# Substitutions in a minibinder against a TipAS domain protein

The target is the TipAS antibiotic-recognition domain-containing protein from a Candidatus Saccharibacteria bacterium.

Target sequence: MFQIDDEFLTSVGYNVASLSEAQKQQYIDEFTAEANERISERLVSELDDQQIEEFNEIQENPERAKNWLNEFHAGYHDKEEYKQILEGTGSEDDAATFYAAALWMNDAVPKYGELIQEELDNYLSQLVKMREAADAIASN

Starting binder sequence: MLLLLLAAAVVRSGAGSLRRLRRRARRRRGGSPRARRFRFAEFLSPILAFKLIDELESSDEEVKAFKEAVLRIYVDYRKAIYSE

Modelled complex:
Amino acid sequence: MFQIDDEFLTSVGYNVASLSEAQKQQYIDEFTAEANERISERLVSELDDQQIEEFNEIQENPERAKNWLNEFHAGYHDKEEYKQILEGTGSEDDAATFYAAALWMNDAVPKYGELIQEELDNYLSQLVKMREAADAIASN
Amino acid sequence: MLLLLLAAAVVRSGAGSLRRLRRRARRRRGGSPRARRFRFAEFLSPILAFKLIDELESSDEEVKAFKEAVLRIYVDYRKAIYSE
């Protein structure tokens, strides 16, 4: 288990010393699933159906991904990030679909990092408040 | 801190949940707008984990190992969704 799990639960307000490993895993799974759902919904809200279809076509069809890269990111084979991705995926087809999707996201939603951080900050604030409310009830 | 937790969750999920992903992919195959949005969401997590891990204060070796794990999970995702 990563040390970050205990740090996160503590920051929300849990007493991690009183939690079993199974309880910790359950909370982490629930919190990360909800966070992922919020992030996905926020990013989808920035896109129209045609953009979503384009992303899916790039993921499904490596030739579509390669054509997109050649059109908008010519010379991509020479980029160090692409070479790292090629080494990690083990094939030019998977490397092209992954790299195209990563660059596509930057082009389609230039501020996606800021949007993700905003959603995560909002969710964390909610978790802290819910934990505080639960603690207040338990002590009365 | 939650960002790091989400990145780590992609790796954990890929290690233990590929069979569940294959079942969900079968139930949601097709060209409907809902199915297309689902496929978008499923591919987004490893791409984000790969790009966002660079923002964390971790050693270059840990970042490299993490990125390699995410790429393997991505390959497994594509195989699960489009395996034929």

All structures and effects reported here are computed predictions, not measurements.

## 1. Phe50 to Ile

Predicted affinity after the binder substitution Phe50 to Ile stands far below that of the parent, the best design so far and here the starting one. In helix 3, Phe50 lies against target Glu81, Ile85 and Phe98, whereas Ile reaches only Phe98. The binder shifts, and its N-terminal residues lose contacts with target Phe8 and Leu120. A short, branched side chain apparently cannot span the surface that the ring covers.

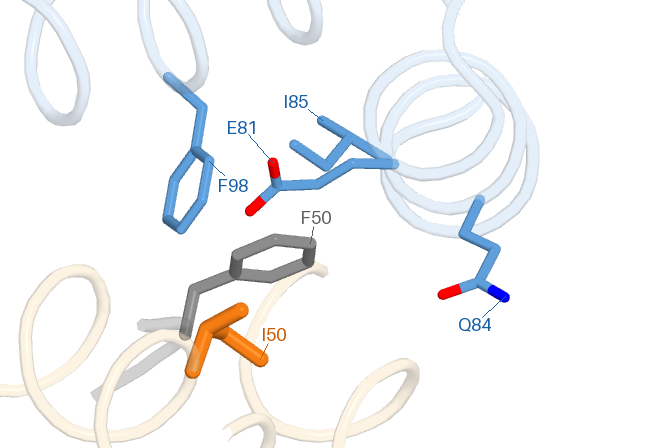
Phe50 to Ile, with the old side chain in gray, the new one in orange, and target Glu81, Gln84, Ile85 and Phe98 in blue. Each close-up shows one of several predicted models, with close polar atoms joined by dashes; the text follows the consensus of the predictions, so the two can differ.

## 2. Phe40 to Asp and Leu44 to Met

For Phe40 to Asp with Leu44 to Met, the prediction is a severe impairment of binding. In the parent's helix 3, Phe40 occupies a hydrophobic patch formed by target Val44, Leu47, Phe55 and Met105, while Leu44 meets target Leu43. The variant cannot be placed reliably on the target. Burying a carboxylate among nonpolar groups is a plausible cause, although the effect of Met44 is not separated from it.

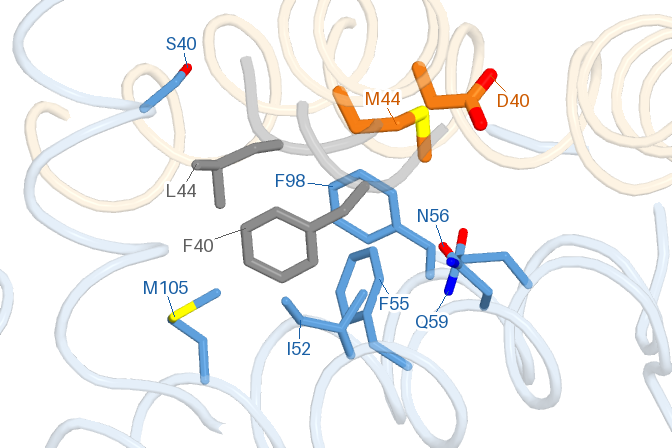
Phe40 to Asp and Leu44 to Met, overlaid on the parent's pose near target Ile52, Phe55 and Met105.

## 3. Leu71 to Met and Tyr74 to Ile

Modelled binding by the variant carrying Leu71 to Met and Tyr74 to Ile trails that of the parent by a wide margin. Both positions lie in helix 4. Leu71 rests on target Ile85, Gly88, Thr89 and Phe98. Tyr74 lies against target Thr97 and Phe98, and hydrogen bonds to Gln59, Thr97 and the Phe98 backbone. No dependable bound structure emerges for the variant. Ile lacks both the ring and the hydroxyl of Tyr, but either substitution could contribute.

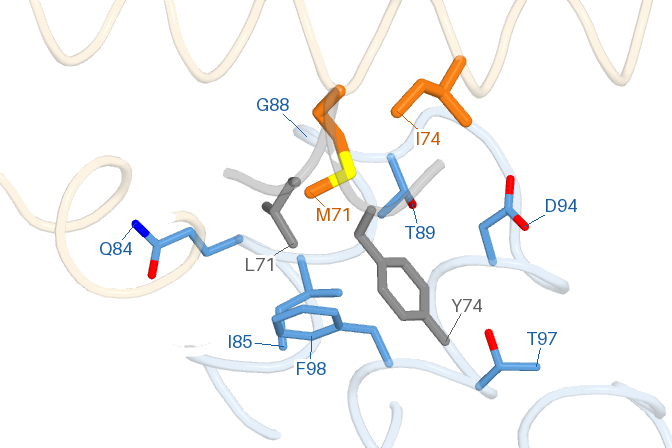
Leu71 to Met and Tyr74 to Ile, overlaid on the parent's pose near target Ile85, Thr89, Thr97 and Phe98.

## 4. Phe40 to Thr and Phe43 to Ser

With Phe40 to Thr and Phe43 to Ser, the predicted association with the target deteriorates sharply. In the parent, these rings sit a helical turn apart and both touch target Phe55, with Phe43 also reaching target Gln59. The variant's placement is uncertain. Small polar side chains probably leave this largely nonpolar surface poorly covered, though the loss cannot be divided between them.

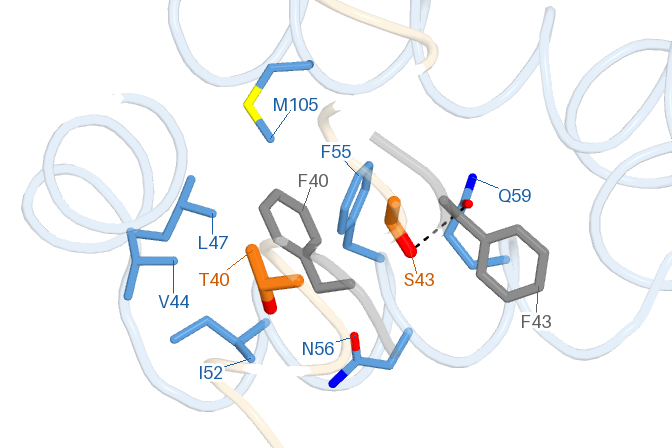
Phe40 to Thr and Phe43 to Ser, with target Val44, Leu47, Phe55, Gln59 and Met105.

## 5. Leu44 to Asn and Tyr74 to Leu

The variant combining Leu44 to Asn and Tyr74 to Leu is expected to bind far less tightly than the parent. Its contacts cannot be assigned with confidence. Asn puts a polar amide where Leu44 meets target Leu43, and Leu cannot form the side-chain hydrogen bonds of Tyr74. Together with step 3, this suggests a need for Tyr74, although neither step changes it alone.

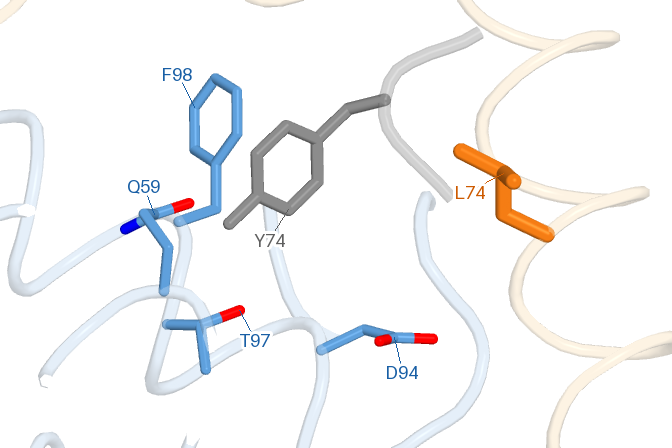
Tyr74 to Leu, overlaid on the parent's pose near target Gln59, Asp94, Thr97 and Phe98.

## 6. Leu44 to Ile

Relative to the parent, Leu44 to Ile is predicted to leave complex formation essentially unaffected. The side chain exchanges target Leu43 for target Met105, and some helix 1 contacts rearrange. One hydrophobic contact appears to compensate for the other. The starting design remains the parent.

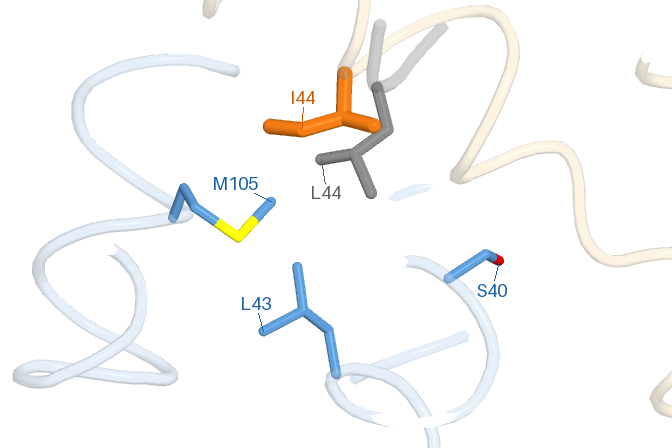
Leu44 to Ile, with target Ser40, Leu43 and Met105.

## 7. Ser45 to Gln and Ile47 to Val

Computed affinity after Ser45 to Gln and Ile47 to Val stands above that of the parent. In helix 3, Ser45 only grazes target Asn36, whereas the longer Gln settles against it. Val47, though smaller than Ile, retains the contacts with target Phe98, Ala101 and Ala102.

Elsewhere, binder Lys51 adds packing against target Glu81, while binder Leu6 leaves target Ala35 and Tyr74 loses its backbone hydrogen bond to target Phe98. The reach of Gln offers one explanation for the gain, but this step isolates neither substitution. Both are carried forward.

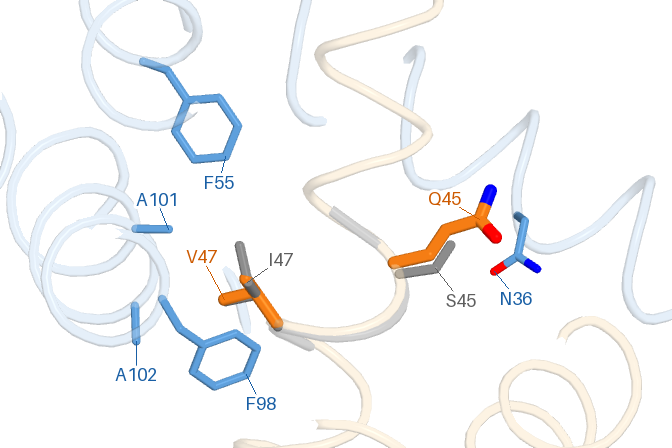
Ser45 to Gln and Ile47 to Val, with target Asn36, Phe98, Ala101 and Ala102.

## 8. Ala8 to Val and Arg37 to Tyr

For Ala8 to Val with Arg37 to Tyr, the prediction is little net change in binding. In helix 1, position 8 moves from target Phe2 to target Met1. In helix 3, the salt bridge from Arg37 to target Asp49 disappears, and Tyr merely brushes target Val44 and Ile52. Binder Tyr74 regains its backbone hydrogen bond. The salt bridge seems either dispensable or offset by these changes, and neither substitution is kept.

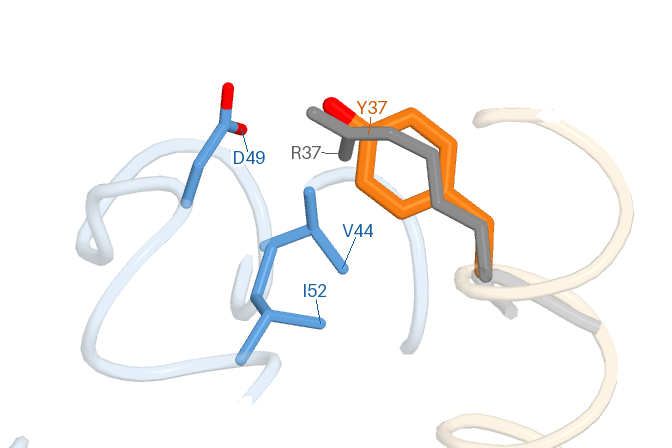
Arg37 to Tyr, with target Val44, Asp49 and Ile52.

## 9. Arg78 to Ala

Predicted binding by the Arg78 to Ala variant falls far behind that of the parent. From helix 4, Arg78 forms a salt bridge with target Asp94, hydrogen bonds to the target Gln59 backbone and lies along target Thr97. A methyl group offers neither the charge nor the reach for these interactions, and the variant has no well-defined position on the target. The side chain therefore appears to be an anchor.

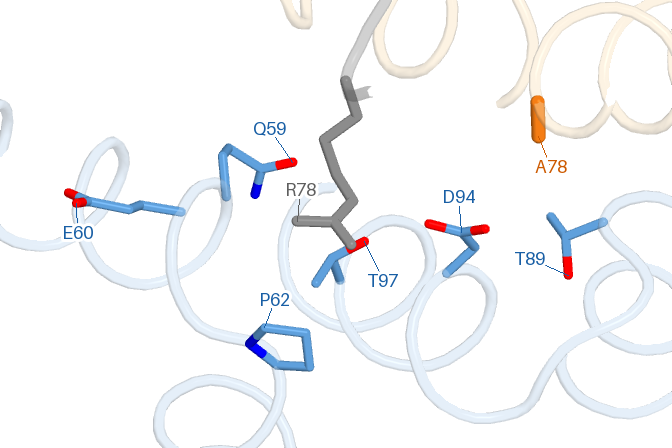
Arg78 to Ala, overlaid on the parent's pose near target Gln59, Asp94 and Thr97.

## 10. Phe43 to Leu

With Phe43 to Leu, the modelled association with the target improves. Leu keeps the contact with target Gln59 and gives up the one with target Phe55. Binder Tyr74 and Tyr82 gain hydrogen bonds to the backbones of target Phe98 and Asn56, respectively, and binder Leu5 reaches target Ile4. Lys51 loses its packing against target Glu81 but keeps the salt bridge.

The smaller side chain in helix 3 may let helix 4 seat more favorably. The ring at position 43 is evidently not required, and Leu43 enters the parent.

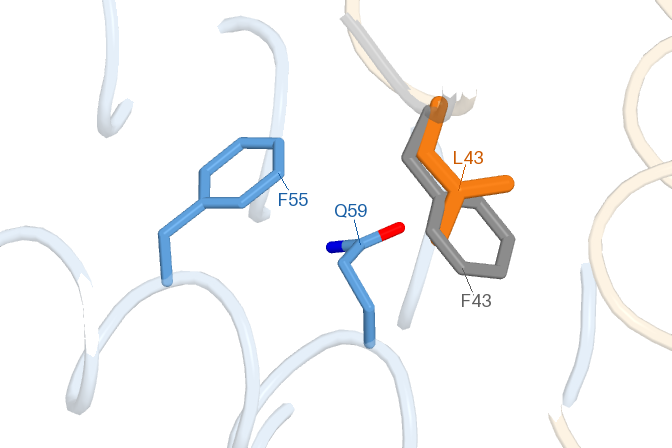
Phe43 to Leu, with target Phe55 and Gln59.

## 11. Gln45 to Asn

Taken alone, Gln45 to Asn is predicted to make the binder hold the target less tightly than the parent does. Asn retains the amide but is a methylene shorter, and packing against target Asn36 gives way to marginal contact with Asn36 and Ser40. Ser also falls short of this site, so side-chain length probably matters here. Gln45 is retained.

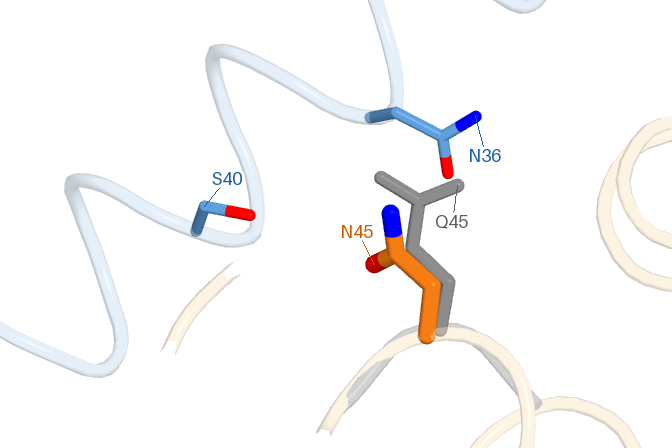
Gln45 to Asn, with target Asn36 and Ser40.

## 12. Lys51 to Tyr

Relative to the parent, Lys51 to Tyr is computed to disfavor complex formation strongly. Lys51, in helix 3, pairs with target Glu81 and touches target Ala102. Tyr turns instead toward target Gly113 and Ile116. Binder Phe40 gains target Met105, but helix 1 loses contacts with target Ile28 and Phe31. The new packing apparently cannot make up for the lost salt bridge and the disturbance to helix 1.

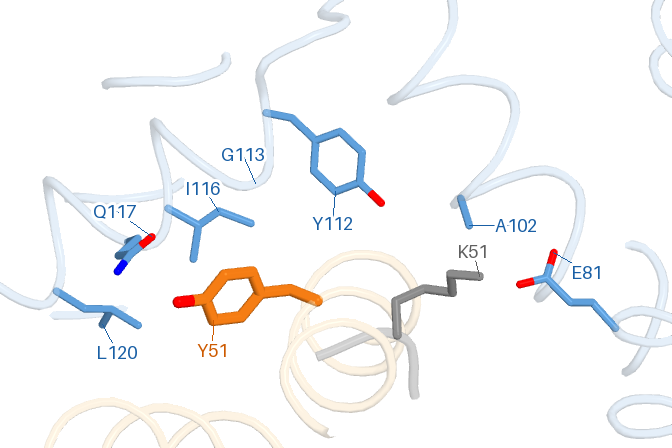
Lys51 to Tyr, with target Glu81, Ala102, Gly113 and Ile116.

## 13. Ser13 to Asn and Tyr82 to Phe

Expected affinity after Ser13 to Asn and Tyr82 to Phe stands below that of the parent. Ser13, in helix 1, has no consistent partner, whereas Asn hydrogen bonds to target Asn36. In helix 4, Phe82 keeps the contact with target Glu60 but loses target Gln59 and the hydrogen bond to the target Asn56 backbone. The binder also shifts, rearranging its N-terminal contacts. Removal of the hydroxyl may be responsible, but a cost from Asn13 cannot be excluded.

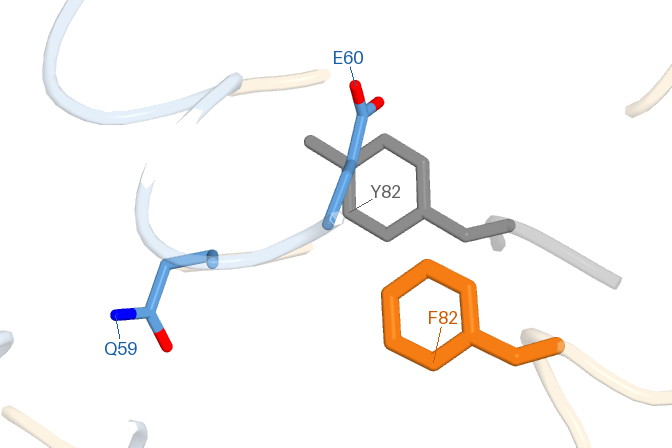
Tyr82 to Phe near target Gln59 and Glu60, with the parent overlaid on the variant's pose.

## 14. Ser13 to Asn and Lys51 to Tyr

For Ser13 to Asn with Lys51 to Tyr, the prediction is a large impairment of binding. Asn13 now touches target Thr32. Tyr51 again lacks the salt bridge to target Glu81 and lies against target Gly113, Ile116 and Gln117. The binder moves, and its N-terminal residues change partners. Because Tyr51 alone causes a large loss in step 12, it is the likely cause here, and Asn13 does not rescue it.

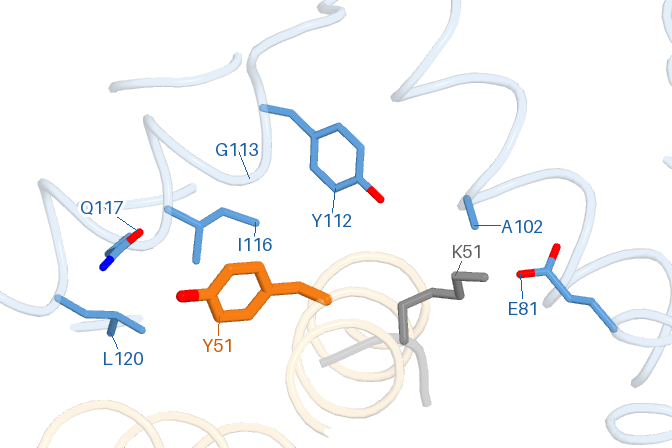
Lys51 to Tyr in the double variant, with target Glu81, Gly113, Ile116 and Gln117.

## 15. Arg78 to Lys

Modelled binding by the Arg78 to Lys variant resembles that of the parent. Lys preserves the salt bridge with target Asp94 and hydrogen bonds to target Thr97 in place of the Gln59 backbone. Set beside Ala in step 9, this suggests that the site needs a long, positively charged side chain, which either Arg or Lys can supply. The parent keeps Arg78.

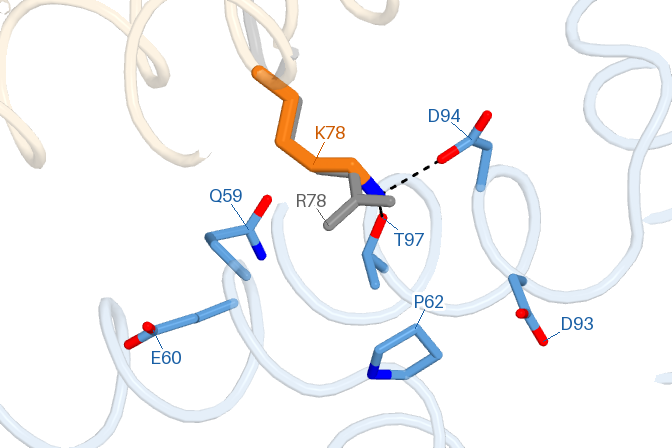
Arg78 to Lys, with target Gln59, Asp94 and Thr97.

## 16. Ile53 to Thr and Arg72 to Phe

With Ile53 to Thr and Arg72 to Phe, the predicted association with the target deteriorates. Position 53, in helix 3, makes no persistent target contact before or after. Arg72, in helix 4, only skims target Gly88, and Phe finds no stable partner. The contacts do not explain this loss.

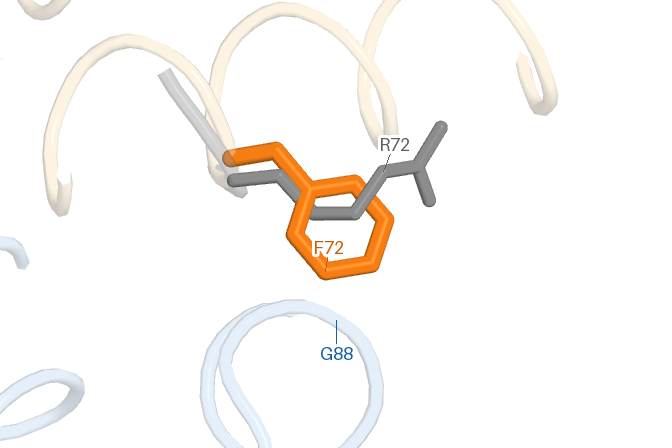
Arg72 to Phe, with target Gly88.

## 17. Leu5 to Val and Leu71 to Tyr

The variant combining Leu5 to Val and Leu71 to Tyr is expected to bind less tightly than the parent. In helix 1, Val5 retains target Ile4, Phe8 and Phe31 but no longer reaches Ile28. Tyr71 meets the same target residues as Leu, namely Ile85, Gly88, Thr89 and Phe98. Helix 3 gains some contacts, but its Val47 loses target Phe98 and Ala102. Shorter reach at position 5, crowding by the ring at position 71, or both may account for the result.

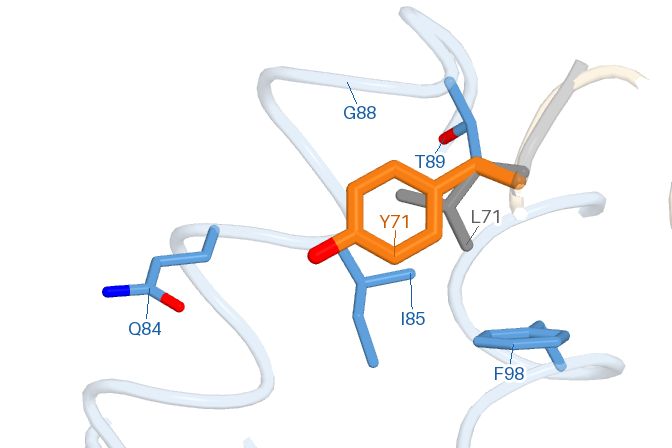
Leu71 to Tyr, with target Ile85, Gly88, Thr89 and Phe98.

## Final design and interface preferences

The best design is the parent established in step 10, which carries Phe43 to Leu, Ser45 to Gln and Ile47 to Val. It is predicted to bind far better than the starting design, and its interface is modelled with confidence.

Final binder sequence: MLLLLLAAAVVRSGAGSLRRLRRRARRRRGGSPRARRFRFAELLQPVLAFKLIDELESSDEEVKAFKEAVLRIYVDYRKAIYSE

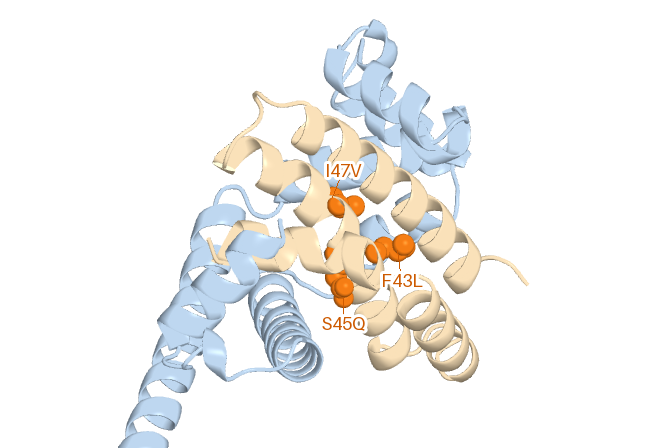
The final complex, with the target in pale blue, the binder in pale orange and the substituted side chains Leu43, Gln45 and Val47 as orange spheres.

The predictions favor a hydrophobic face on binder helix 3. Phe50 spans target Glu81, Ile85 and Phe98, and Phe40 covers the patch around target Val44, Leu47 and Phe55, although the evidence for Phe40 comes from paired substitutions. More bulk is not always preferred: Leu outperforms Phe at position 43, Val suffices at 47, and either Leu or Ile serves at 44. Among this helix's polar residues, the predictions favor Gln45, long enough to reach target Asn36, and Lys51 opposite target Glu81.

On helix 4, they favor Arg or Lys at position 78 to pair with target Asp94. Paired substitutions also support keeping Leu71 and the hydrogen-bonding Tyr74 and Tyr82. The leucines of helix 1 cover a further nonpolar surface that includes target Phe8, Phe31 and Leu120, but none is tested alone.

The clearest changes to avoid for predicted binding are Ile at binder position 50, Tyr at 51, Ala at 78 and, at a smaller cost, Asn at 45. Small polar or acidic residues at 40 and aliphatic residues at 74 also appear unfavorable, with less certainty.